Designing a minibinder against the transcriptional repressor RbsR

How can a small protein grip a surface that mixes oily side chains with polar backbone groups? This site on RbsR, a transcriptional repressor from Enterobacteriaceae, poses that problem: nonpolar groups need a close fit, while polar groups taken out of water need new hydrogen-bond partners.

Target sequence: MTSDFEFGGGFSAMQQLLALPQRPQAVFVGNDAMAVGAYQALYQAGLQIPQDMALVGYDDIELARYMTPPLTTIHQPKDELGELAIDVLIHRMADPQQIQQRVQLTPELVVRGSA

Starting binder, 94 residues: GRIVTYDFAGFSFAFDEAFLALFADDDDSKRFFRRLIAALFDDDDDDDDDDDDREARPLARQLRRLLRGRPFAVIGPTPGGNFSLLYAPARLRQ

The two are predicted to dock like this:
Amino acid sequence: MTSDFEFGGGFSAMQQLLALPQRPQAVFVGNDAMAVGAYQALYQAGLQIPQDMALVGYDDIELARYMTPPLTTIHQPKDELGELAIDVLIHRMADPQQIQQRVQLTPELVVRGSA
Amino acid sequence: GRIVTYDFAGFSFAFDEAFLALFADDDDSKRFFRRLIAALFDDDDDDDDDDDDREARPLARQLRRLLRGRPFAVIGPTPGGNFSLLYAPARLRQ
Repeated sequence: MTSDFEFGGGFSAMQQLLALPQRPQAVFVGNDAMAVGAYQALYQAGLQIPQDMALVGYDDIELARYMTPPLTTIHQPKDELGELAIDVLIHRMADPQQIQQRVQLTPELVVRGSA
Repeated sequence: GRIVTYDFAGFSFAFDEAFLALFADDDDSKRFFRRLIAALFDDDDDDDDDDDDREARPLARQLRRLLRGRPFAVIGPTPGGNFSLLYAPARLRQ
């Protein structure tokens, strides 16, 4: 249900951008599902990604790897944060070295073919 | 959501009220997205003084390099399937 609205919203937003007298050459889309809709609008307009318009998504959903081209997006480490929080709760971290050993779980840009 | 259109300098900008709610929502994912957008438009003004942009600024810098020299737009999510559009045609030309 949510993905139906996001697909259509991304499609409609891209159509409006394509109708502008001076089009953007890149679009940062607030989630990957909306980027799917944007891809379809670009395809129907005969435009190539990223050559005619670069796209960057957000969330790094599984589908992002399999879009054509694969979608550049931002990975949120939500699952990793949940797993770490459970580990801390269960094992009670008292070792200062463990803080230094942790990779900081921050959002990161995953560059693929769309930008 | 309701679409609100704002005209300025011969361009039309369209927001729905759900886009404005992204800035009031305390969901961490949406909050980070807002900060990332703010960092994209703020050209290196702040060095990690007393805000939470330590995560957003490095990422915004990477995005700015990736989008370098191209006017870009932002499409924001909405709960009702509408969209939010912010167009920034010249701020990232460096």

Every structure and outcome here is a computed prediction, and none has been measured in the laboratory. Each step edits the running best, initially the starting binder, and is carried forward only if it ranks better. Target residues are marked as such; all others belong to the binder.

1. What does A9D do in a binder loop? The ranking hardly moves. Neither alanine nor aspartate keeps a lasting contact with the target, which may explain why the charge is tolerated. The binder shifts, and S29 loses its backbone hydrogen bond to target Y58.

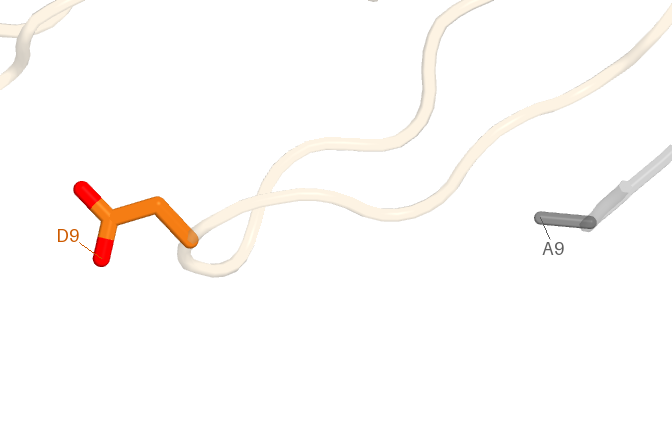
A9D, with the old binder laid onto the new pose and no target residue near enough to draw; close-ups show old side chains in gray, new ones in orange and target residues in blue. The close-ups each come from a single predicted structure, whose polar contacts are dashed; the discussion ignores those that don't recur across predictions.

2. How does the first strand take V74K + P77V? Predicted affinity falls sharply. Previously V74 grazed target F28 and P77 rested on target G30; now the binder cannot be placed reliably. A charge near an aromatic ring or the loss of proline's rigidity could be responsible.

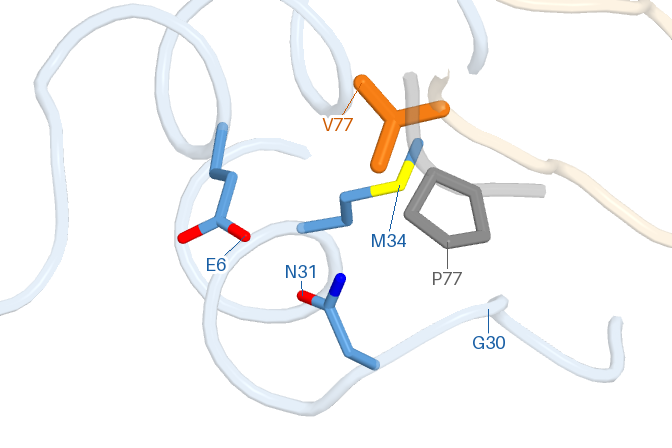
P77V with target E6, G30, N31 and M34.

3. What follows from L67D + F83L? The design ranks far worse. L67 in the third helix lay at the edge of target A26, and F83 in the second strand covered target G9 and M34. The variant has no dependable placement, and the added charge cannot be judged apart from the lost ring.

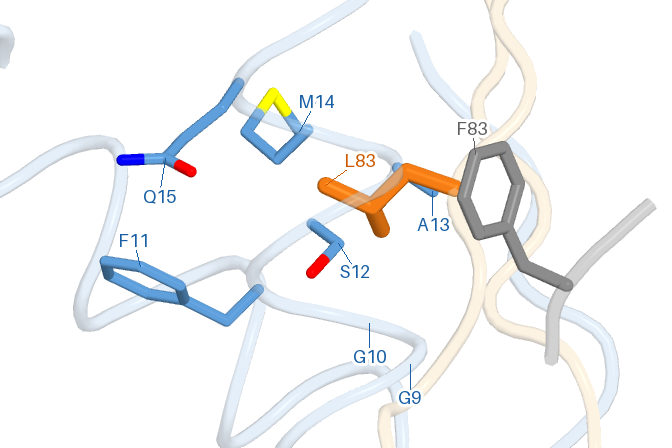
F83L, laid onto the earlier pose, with target G9 through Q15.

4. What is the effect of L59M + R70L? Computed binding goes down. L59 in the third helix sat against target I74, P107, E108 and L109, and loop residue R70 against target Q25. Either set of contacts may suffer, but the new arrangement is too uncertain to tell.

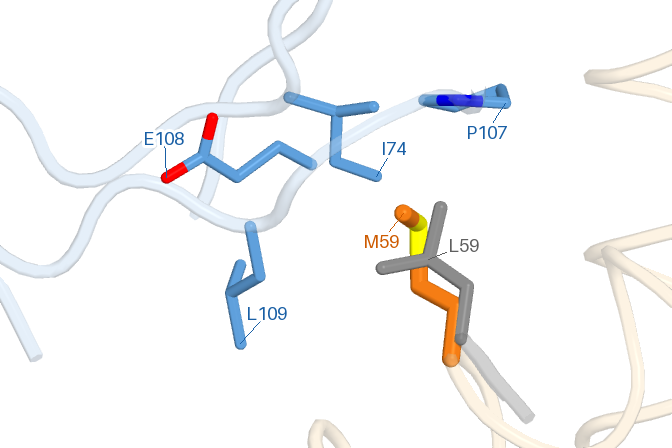
L59M with target I74, P107, E108 and L109.

5. How does F33S fare in the second helix? It is predicted to be harmful. The ring lay against target F28, G30 and Y58, and without it the binder's position is uncertain. Small, polar serine probably cannot cover this aromatic patch.

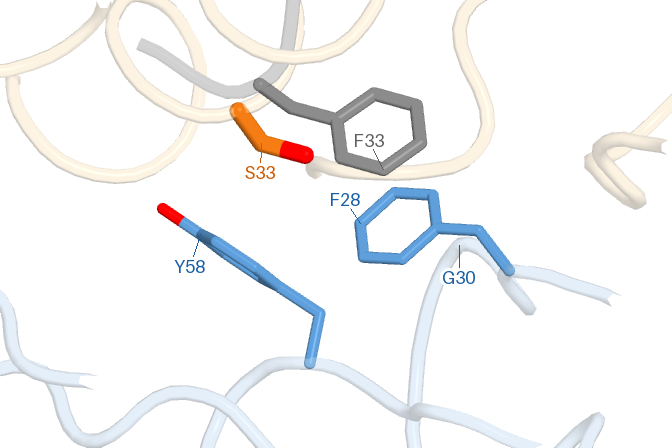
F33S with target F28, G30 and Y58.

6. What happens with F72L in the first strand? Predicted affinity rises, making this the running best. Phenylalanine contacted target A26, whereas leucine also reaches target V27, perhaps because its shape fits the strand more closely. As the binder shifts, R70 gains target A26 and L85 loosens from target L17.

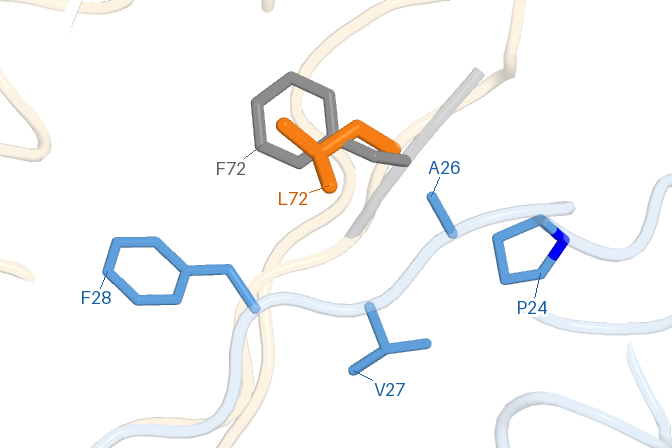
F72L with target P24, A26, V27 and F28.

7. How does the third helix respond to E55Q + L59F? The modelled interaction gets much weaker. Q55 only skims target Q104 through T106, and F59 meets the same residues as leucine did. The binder shifts, possibly to accommodate the ring, but the contacts do not explain so large a loss.

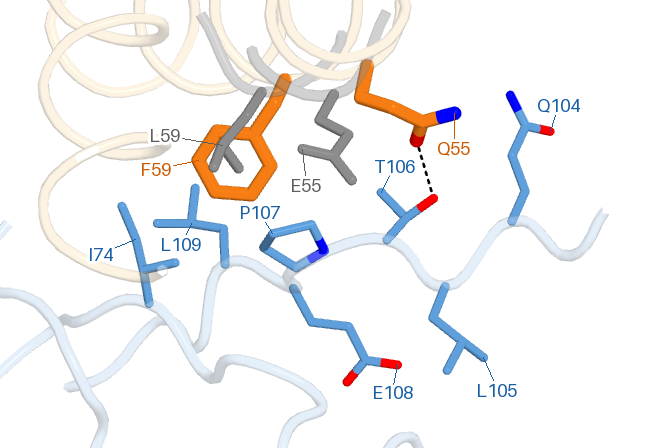
E55Q + L59F with target I74 and Q104 through L109.

8. What comes of F33H + L72A? The pair ranks worse. Histidine keeps target F28, G30 and Y58 and adds a hydrogen bond to the target G30 backbone, but loses target V29. Alanine gives up target V27. Reduced nonpolar contact at either position may outweigh the new bond.

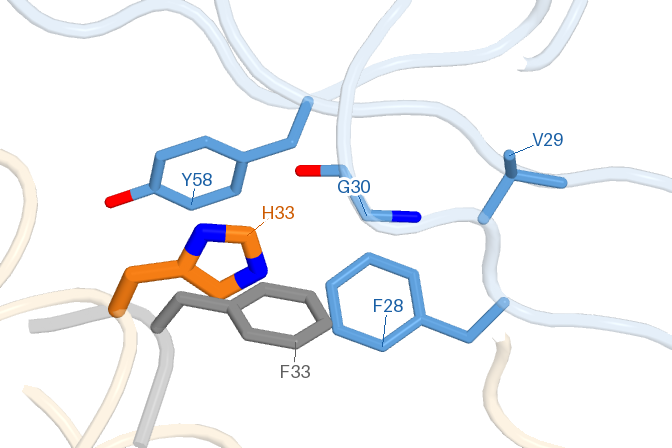
F33H with target F28, V29, G30 and Y58.

9. Where does L63M + L85F leave the design? Computed binding stays about level. In the third helix, methionine meets target F28, V56 and L109 just as leucine did. In the second strand, F85 makes fuller contact, with target Q16 and L17, yet the pair brings no net benefit.

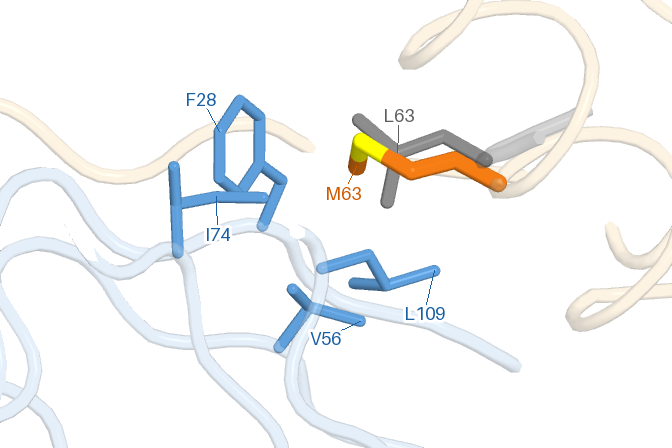
L63M with target F28, V56, I74 and L109.

10. What does L59V + Q62F do in the third helix? Predicted affinity drops steeply. L59 occupied the patch around target P107 and L109, with Q62 at its rim, and the variant cannot be positioned with confidence. Valine may be too short, or the new ring may crowd the patch.

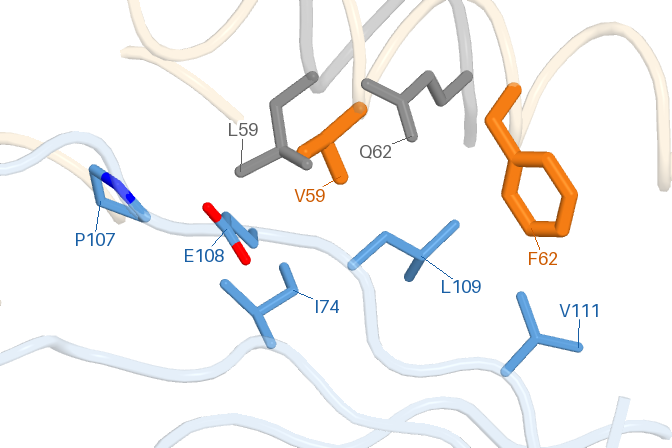
L59V + Q62F with target I74, P107, E108, L109 and V111.

11. How does A73E fare in the first strand? It ranks far worse. Glutamate keeps alanine's backbone hydrogen bonds to target A26 and F28 and still meets target L17 and P24, although the binder shifts. The likely cost is forcing a larger, charged group against those nonpolar side chains.

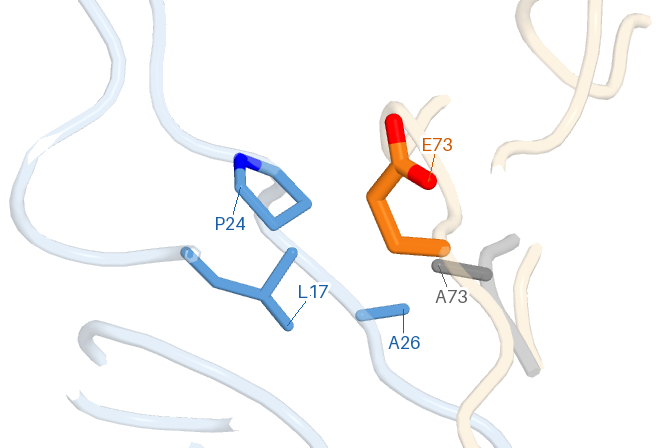
A73E with target L17, P24 and A26.

12. What follows from L36V in the second helix? The edit is predicted to be harmless, though no improvement. Valine loses target I74 but keeps target F28, suggesting that leucine's extra reach is dispensable here. Elsewhere, R70 gains a hydrogen bond to the target Q25 backbone.

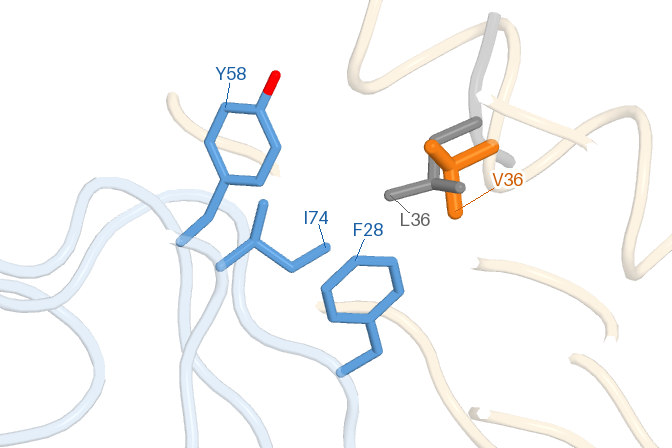
L36V with target F28, Y58 and I74.

13. What is the effect of A39L + G76L, in the second helix and first strand? Computed binding goes up, and both edits join F72L in the running best. Neither leucine touches the target consistently, so the benefit may be indirect. F83 gains target G9 and S12 and R70 bonds to the target Q25 backbone, while L59 loses target I74.

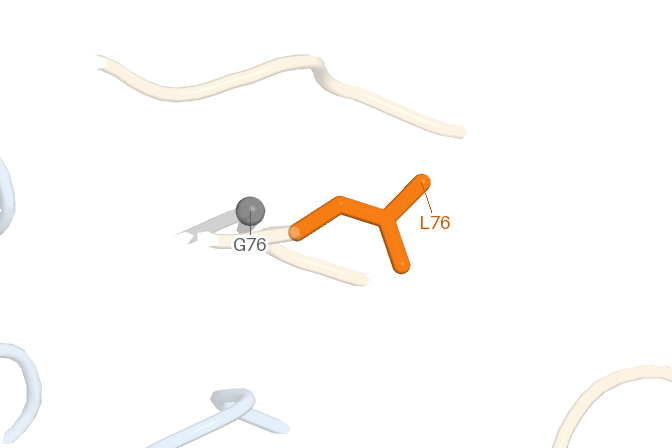
G76L, with no target residue near enough to draw.

14. What happens with I37M + R70Y? The modelled interaction gets weaker. Position 37 in the second helix loses target F28, as does F33. Arginine hydrogen-bonded to the backbone of target Q25 and P50, whereas tyrosine merely brushes the former. Both the polar and the nonpolar losses could contribute.

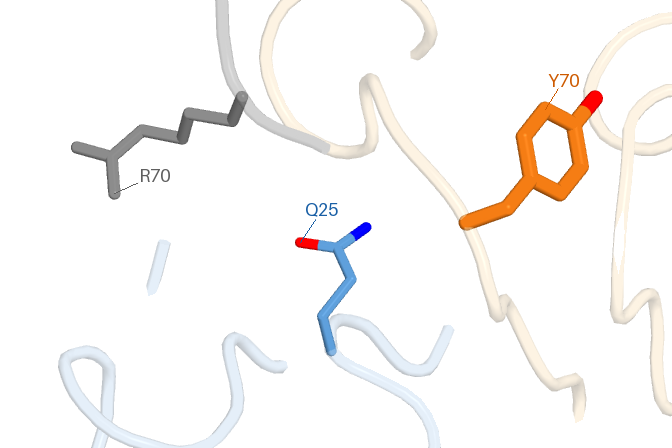
R70Y with target Q25, the old binder laid onto the new pose.

15. What comes of F32M + P71R? The pair is predicted to be helpful and enters the running best. In the second helix, M32 keeps target Y58 but loses target P107. In the loop, R71 retains the backbone pairing with target Q25 and A26, reaches target Q22, and adds hydrogen bonds to target Q25 and the target R23 backbone. These additions plausibly explain the gain, though neither edit is tested alone.

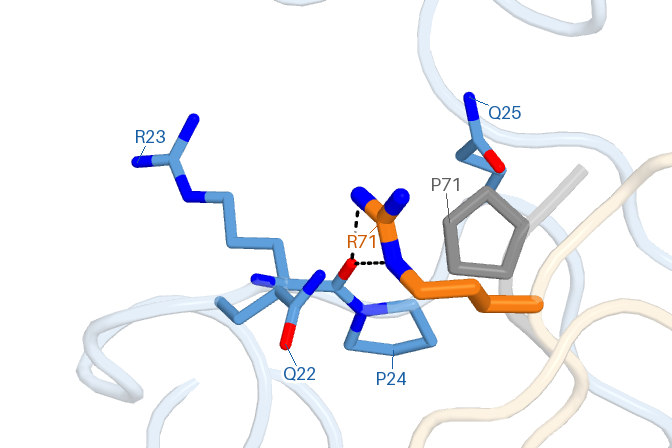
P71R with target Q22, R23, P24 and Q25.

16. How does the design respond to D26T + F83T? Predicted affinity falls. Position 26 in the second helix loses a glancing contact with target K78. F83 spanned target G9, S12, A13 and Q16, but threonine reaches only the first. Less coverage of that helix may matter, as may the loss of R70's hydrogen bonds to the target backbone.

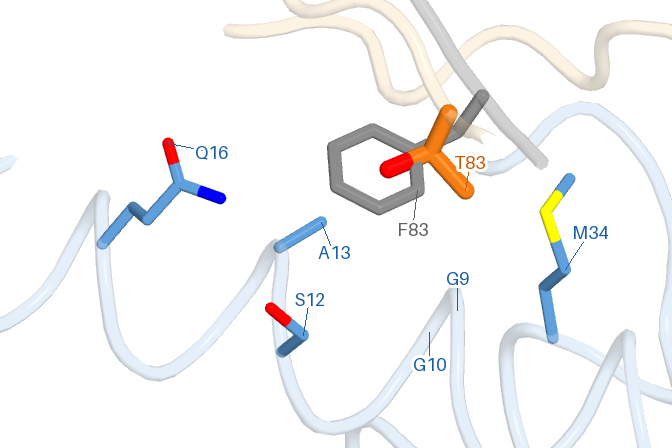
F83T with target G9, G10, S12, A13, Q16 and M34.

17. What does F8M + I75V do? The design ranks about the same, so neither edit is kept. Loop position 8 loses a marginal contact with target L81. In the first strand, valine preserves the backbone bonds to target F28 and G30 while trading target L17 and V27 for target M34, apparently an even exchange.

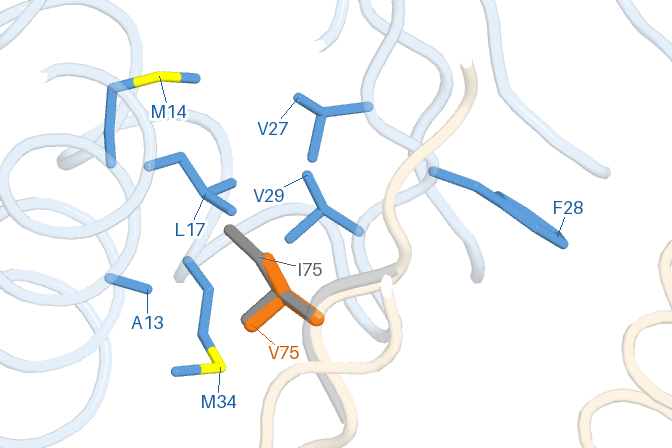
I75V with target A13, L17, V27, V29 and M34.

The overall best comes from step 15, carries F32M + A39L + P71R + F72L + G76L, and ranks far better than the start, with a confidently predicted interface.

Final binder: GRIVTYDFAGFSFAFDEAFLALFADDDDSKRMFRRLIALLFDDDDDDDDDDDDREARPLARQLRRLLRGRRLAVILPTPGGNFSLLYAPARLRQ

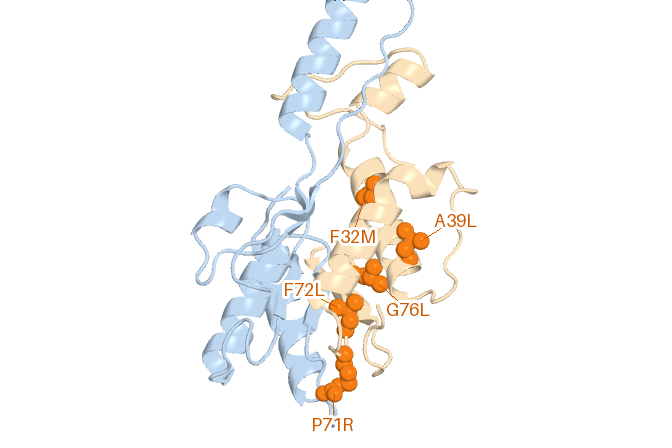
The whole final complex, with the target pale blue, the binder pale orange and side chains that differ from the start as orange spheres.

What does this target want from a binder? The predictions favor backbone pairing between binder positions 71, 73 and 75 and the target stretch from Q25 to G30. Along that segment they favor leucine at 72, small, uncharged alanine at 73, and a branched nonpolar residue at 75. Arginines at 70 and 71 add hydrogen bonds to the target backbone, although the evidence for each comes from paired edits.

Around the strand, the predictions favor nonpolar cover: phenylalanine at 33 against target F28 and Y58, leucine at 59 against target P107 through L109, and phenylalanine at 83 along the target helix from G9 to Q16. Every variant that replaces one of these ranks worse, though 59 and 83 are never changed alone. Positions 36 and 63, both on target F28, appear to accept similar nonpolar substitutes, and the leucines at 39 and 76 are favored as a pair despite lacking steady target contact.

The edits most clearly disfavored on their own are a bulky charge at 73 and a small polar residue at 33. The combinations V74K + P77V and L67D + F83L, along with E55Q + L59F and L59V + Q62F, are also predicted to be very costly.